# Tuning a minibinder for an Aha1-like domain

The target is the Activator of Hsp90 ATPase homologue 1/2-like C-terminal domain-containing protein from Actinomycetes.

Target sequence: MPSTRVRRTLRAPRERVFRALTDPEAIATWRVPSGMAGAVHEYDARVGGRFRVSLTYDSPDRTGKSGAHTDTYHGYFAQIVPNERVVEVLEFETDDPTMRGEMTMSITLRNTDGGTALTAEHSGLPPGVDPVDNELGWNEALDRLALLVENP

Starting minibinder: DEDAALLAHLAMVAMMLWAMIRGVERRKERRKEEGKESKEEDEKDDRRLRFLRRMLRAAPAMMRELMQ

In silico complex, binder last:
């Protein structure tokens, strides 16, 4: 199964890095569109807990009419170790077969002399996602995380 | 804690989506730079990008709903 693994040393303690992953303001910096609404059908935030989340938005068709459109994903928490590791399994509910399949995502944080060693792993990549291109994207995402945790 | 796990979930999903979006964008850019543009492949990637961007754009709205 195709996968991406990236590592980053961050000049911040594990607790700060983990808190940045849980900070509502950090999520907001990733751009927030208007006109979308979410619905949480299942959410059980514990190991083995399941989640299923839908995103509803207006989507004009080609004739200019608006209609509701819904995108959904589901999965479960495989592992949660505070300040150290989060592992989730997630699947898109989509008509595009190249974007189907269970993906596993993990973030692992280890103490280092200068801060935190972060390892991100994204496996089970769907056929529509190339592992090498995905790796570059993860490095860019981690560049943004580094800016957040290293520049108070 | 339930709130911390929820926020970690939303952050991981957003980061994953952002990475996947950038990966597809780079693939399109590389095809163009190498003179290997394909209308069929570009249309597939554009559909993937629209889907991924919609999912990413909704993550903060989801957080607001769950925090209430």
């Amino acid at each position: 199964m195709p996968s991406t693994r990236v590592r980053r040393t961050l000049r911040a303690p594990r607790e700060r890095v983990f808190r940045a992953l849980t900070d509502p303001e950090a999520i907001a910096t990733w751009r927030v569109p208007s006109g979308m609404a979410g619905a949480v059908h299942e959410y059980d935030a514990r190991v083995g807990g399941r989640f299923r989340v839908s995103l509803t938005y207006d989507s004009p068709d080609r004739t200019g009419k608006s209609g509701a459109h819904t995108d959904t994903y589901h999965g479960y928490f495989a592992q949660i170790v505070p300040n150290e590791r989060v592992v989730e399994v997630l699947e898109f509910e989509t008509d595009d077969p190249t974007m189907r399949g269970e993906m596993t995502m993990s973030i692992t944080l280890r103490n280092t002399d200068g801060g935190t060693a972060l390892t991100a792993e994204h496996s089970g990549l769907p056929p529509g996602v190339d592992p090498v291109d995905n790796e570059l994207g993860w490095n860019e995402a981690l560049d943004r995380l580094a800016l957040l945790v290293e520049n108070p | 804690d339930e709130d911390a796990a929820l926020l970690a979930h939303l952050a991981m999903v957003a980061m994953m989506l952002w990475a996947m979006i950038r990966g597809v964008e780079r693939r399109k850019e590389r095809r163009k730079e190498e003179g290997k543009e394909s209308k069929e492949e570009d249309e597939k990637d554009d559909r993937r990008l629209r889907f991924l961007r919609r999912m990413l754009r909704a993550a903060p709205a989801m957080m607001r709903e769950l925090m209430q």

Nothing here is measured in a lab: the structures and the effects of substitutions all come from computer prediction.

## The edges of the interface

What does A5Y do near the start of the binder's first helix? Computed binding stays about level, so the starting design remains the parent, the best design so far. A5 makes a backbone hydrogen bond to target Y43 and touches target A45. The tyrosine also reaches target R46 and I80 but lacks that bond, so gain and loss may cancel.

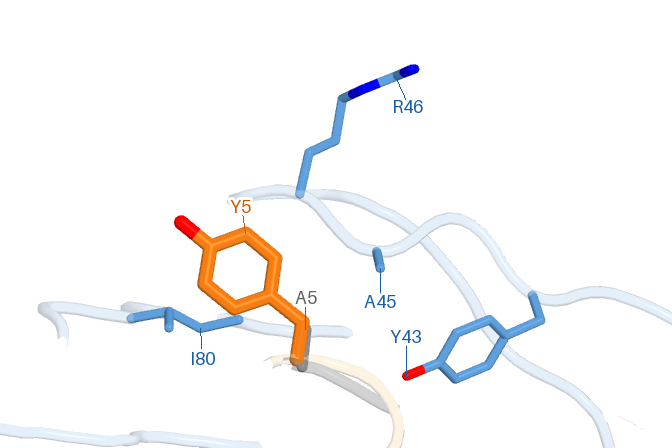
A5Y beside target Y43, A45, R46 and I80, with the old side chain gray, the new one orange and target residues blue. Each close-up shows one of several predicted models, with close polar atoms joined by dashes; the text goes by what most predictions agree on, which may be fewer bonds.

How do R47K and A61R fare together in the second helix? The mutant is predicted to bind much like the parent, and neither substitution is kept. Position 47 hardly engages the target with either side chain. Unlike the alanine, R61 rests against target M36 and A37 and hydrogen-bonds to the M36 backbone, but other contacts go, including that of binder L66 with target V40.

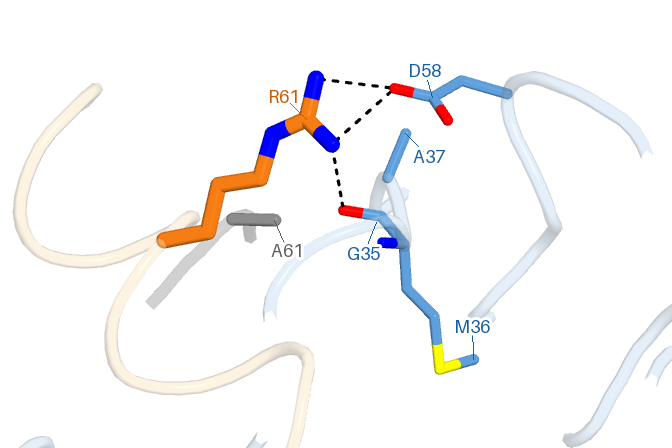
A61R with target G35, M36, A37 and D58.

What happens with M62F, late in the second helix? Computed binding goes up, and this mutant becomes the parent. The contacts do not explain why. M62 lies against target V53, whereas the phenylalanine finds no stable partner. Elsewhere, binder E2 meets target A45 and binder R26 loses its salt bridge to target E140.

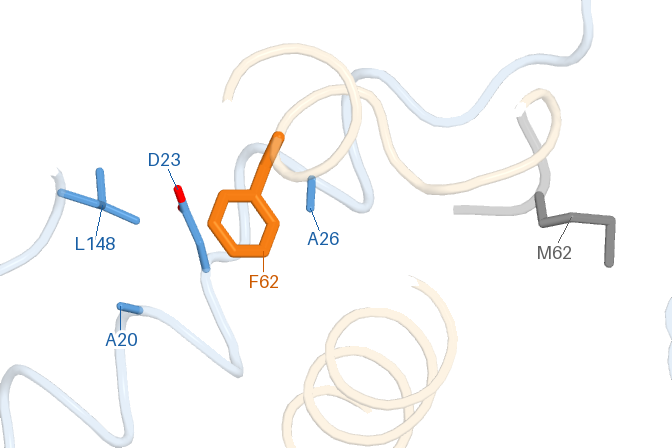
M62F, with the old binder overlaid on the new pose, near target A20, D23, A26 and L148.

Does A59P, in the same helix, make a difference? The prediction hardly moves, and the alanine stays. A59 only grazes target W30, and the proline makes no lasting contact. Proline often disrupts helices, but no net cost shows here.

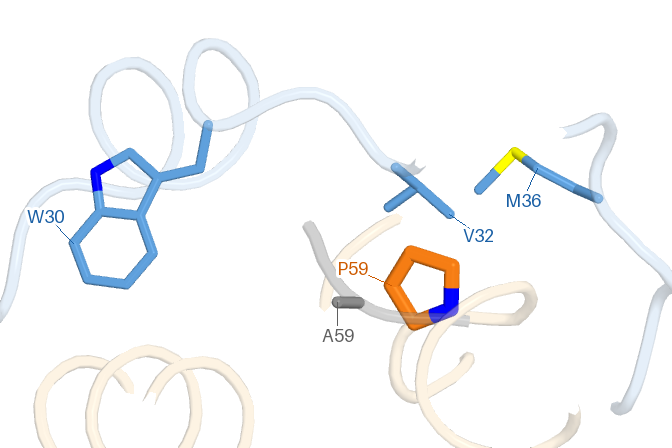
A59P with target W30, V32 and M36.

What about R30V, far along the first helix? It comes out even with the parent in the prediction and is not adopted. R30 forms a salt bridge with target D133, which valine cannot replace. The bridge seems to contribute little, as is common for charge pairs open to water.

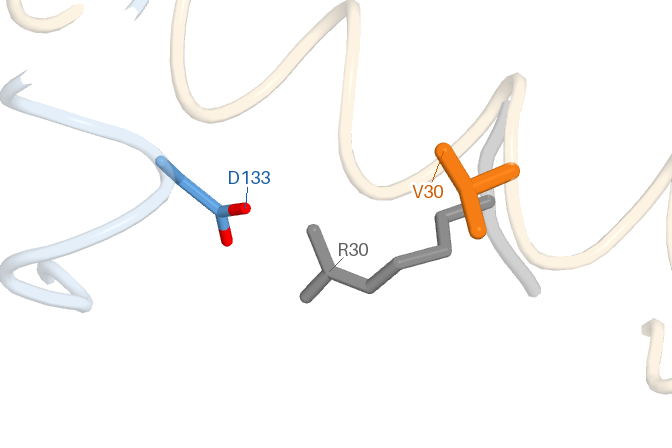
R30V and target D133.

What follows from pairing V13A in the first helix with R50E in the second? The pair is predicted to impair binding and is dropped. V13 sits against target Y73, while the smaller alanine only brushes target Y73 and L90. R50E removes a positive charge from beside target R62 and adds no steady contact. Lost hydrophobic packing at position 13 is a plausible cause, but neither substitution is tested alone.

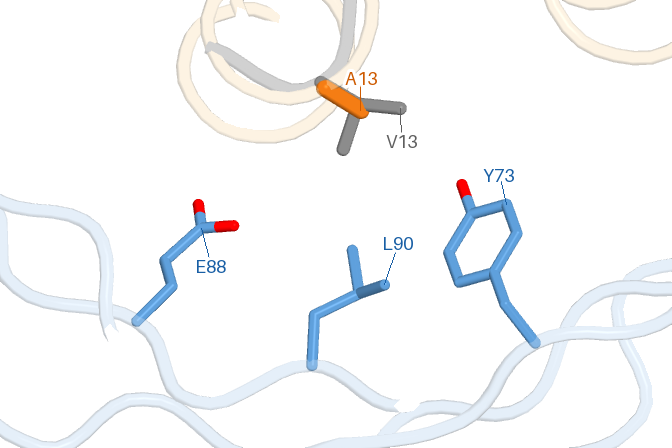
V13A with target Y73, E88 and L90.

## The second helix around position 60

How does the binder respond to P60V? This mutant is predicted to bind better and takes over as the parent. P60 leans on target W30, whereas the valine only skims target A28 and V32. The pose shifts, however, bringing binder L6 against target V40 and binder F62 against target G38. Removing proline may let the helix settle differently, which could matter more than the valine's own contacts.

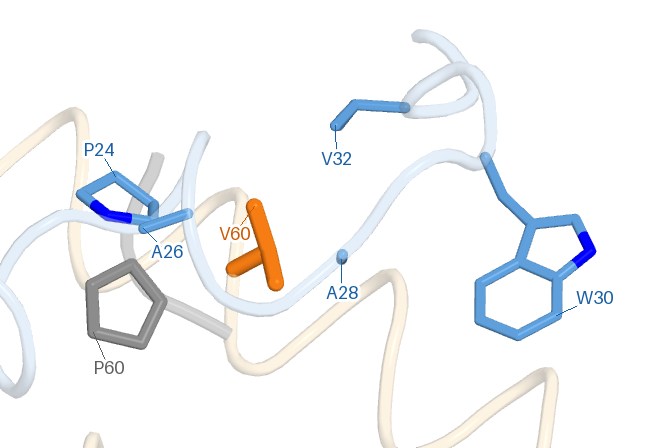
P60V with target P24, A26, A28, W30 and V32.

Does a longer side chain there, V60L, matter? Computed binding is essentially unchanged, so valine is retained. Leucine makes fuller contact, lying against target I27 and V32, but extra hydrophobic surface apparently earns little at this spot.

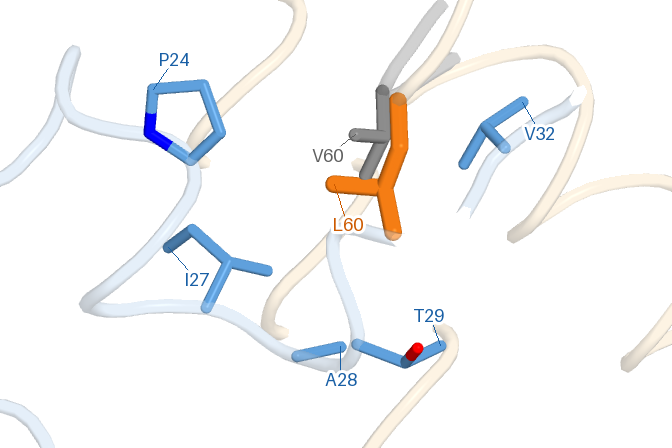
V60L with target P24, I27, A28, T29 and V32.

And A59T, one residue earlier? The prediction is again a tie, and the parent stands. Alanine and threonine both make only glancing contact with target L55. Together with the proline result, this suggests that the interface depends little on this side chain.

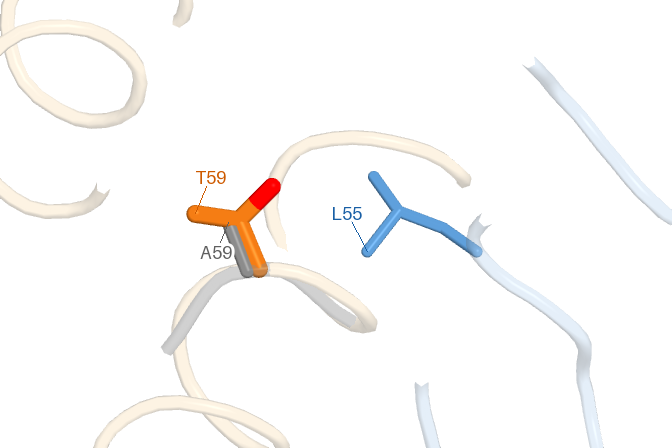
A59T beside target L55.

## The central hydrophobic contacts

What is the effect of A19L, midway along the first helix? Computed binding falls sharply, and the substitution is discarded. A19 fits against target G137 and W138, and leucine has the same partners. Because glycine has no side chain, the binder's helix can approach the target's closely here. The likely problem is that leucine needs more room than this close fit allows.

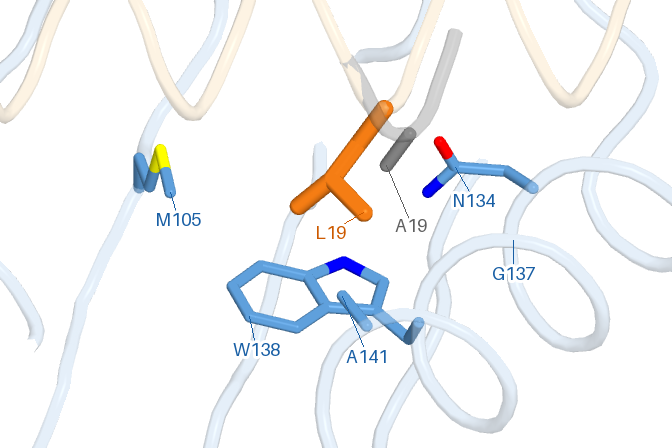
A19L with target M105, N134, G137, W138 and A141.

How does M55H do in the second helix? It comes out behind in the prediction, so methionine stays. M55 touches target L55, D71 and F92, and histidine trades the L55 contact for target T72. Binder M20 also loses target F92, and binder F51 loses target D71. A rigid, polar ring probably suits this largely hydrophobic patch less well than a flexible methionine.

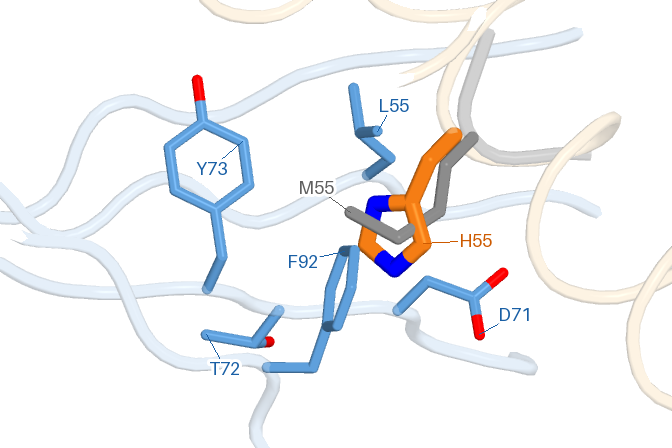
M55H with target L55, D71, T72, Y73 and F92.

## Contacts near the binder's termini

What does L6V change, early in the first helix? Predicted binding holds about steady, and leucine is kept. Valine preserves the packing and backbone hydrogen bond with target Y43 but no longer reaches target V40. That contact appears dispensable.

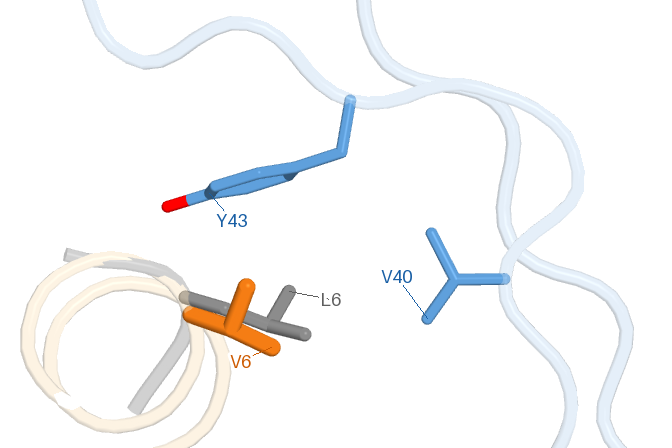
L6V with target V40 and Y43.

Where does A61M, late in the second helix, leave the design? The mutant draws level with the parent in the prediction and is set aside. Alanine lightly touches target V32 and M36, while methionine settles against V32. As in the mutant carrying R61, more contact from this position brings no evident benefit.

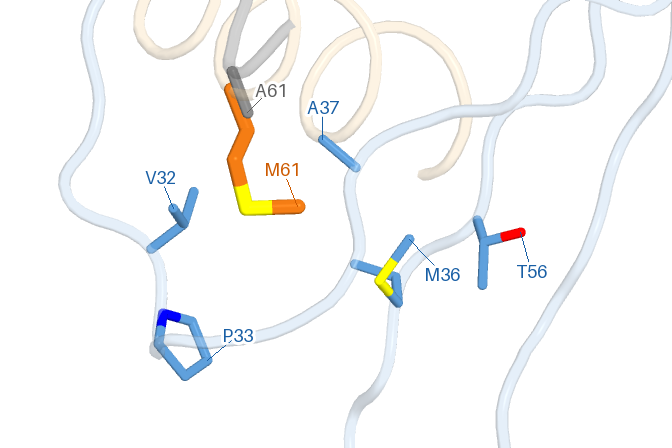
A61M with target V32, P33, M36, A37 and T56.

## The first helix near target E88

What happens when M12R and W18Y enter the first helix together? They are predicted to improve binding, and both pass into the new parent. M12 lies against target V86, E88, M105, S106 and I107, a mostly hydrophobic site that includes an acid. Arginine keeps the V86 and I107 contacts and adds a salt bridge to E88, which suits its hydrocarbon stem and charged tip.

At position 18, tyrosine retains the tryptophan's contacts with target A141 and R144, exchanges target T29 for E140, and adds a hydrogen bond to R144. Either new polar interaction could account for the gain, and this mutant cannot separate them.

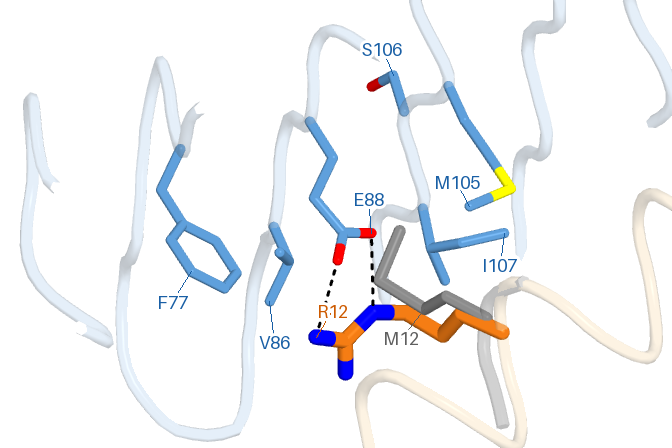
M12R with target F77, V86, E88, M105, S106 and I107.

What comes of H9M, one helical turn from binder R12? The mutant is predicted to bind worse, and histidine remains. Both side chains nestle among target Y43, F51 and Y73, but only histidine hydrogen-bonds to target Y73 and E88. With the packing partners unchanged, losing those bonds is the likely cost.

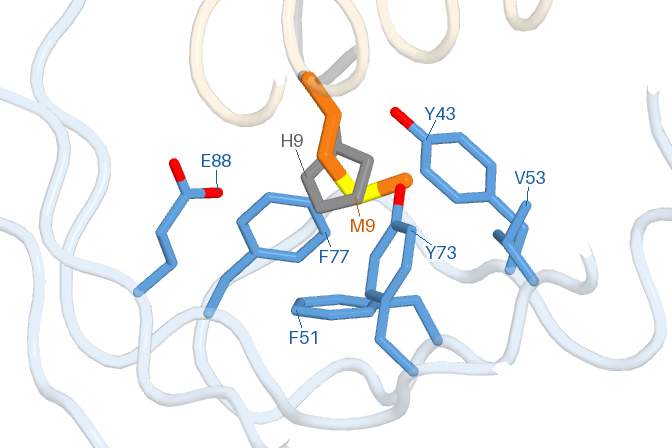
H9M with target Y43, F51, V53, Y73, F77 and E88.

## The second helix near target I27

How does V60L fare in a parent that now carries R12 and Y18? Computed binding again shows no real change, and valine stays. V60 now rests on target I27, and leucine adds target W30, while binder R54 loses its hydrogen bond to target H69. In both backgrounds, the larger residue makes more contact without a predicted gain.

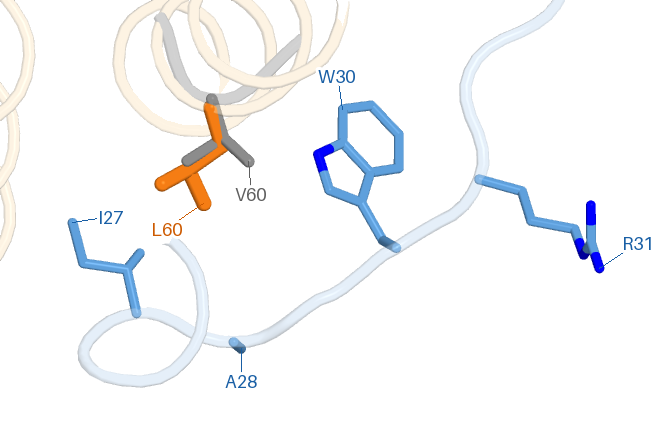
V60L with target I27, A28, W30 and R31.

## What the target wants from a binder

The best design carries M12R, W18Y, P60V and M62F. It is predicted to bind far better than the starting design, and its interface is modelled with confidence.

Its sequence: DEDAALLAHLARVAMMLYAMIRGVERRKERRKEEGKESKEEDEKDDRRLRFLRRMLRAAVAFMRELMQ

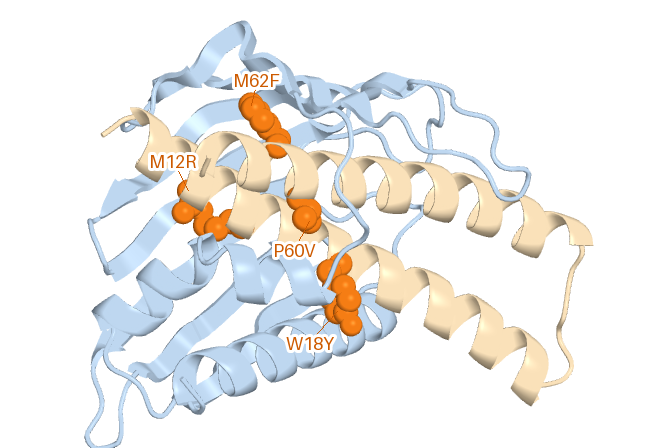
The whole final complex, with the target pale blue, the binder pale orange and side chains that differ from the start as orange spheres.

Along the first helix, the predictions favor hydrophobic packing combined with well-placed polar groups. Binder H9 hydrogen-bonds to target Y73 and E88, while binder R12 and Y18, supported only as a pair, engage target E88 and R144. Position 19 does best small, against target G137 and W138, and valine is the safer choice at 13. Binder M15, M16, L17 and M20 cover the hydrophobic surface around target F92, M103 and W138, although no mutant tests them.

In the second helix, the predictions favor methionine at 55, valine or leucine over proline at 60, and phenylalanine at 62, which ends up against target A37, G38 and V40. The substitutions tried at binder positions 5, 6, 30, 47, 59 and 61 make little difference, so an added contact alone is a poor guide. The changes to avoid for computed binding are bulk at 19 above all, loss of hydrogen bonding at 9, a polar ring at 55, and the combination of V13A with R50E.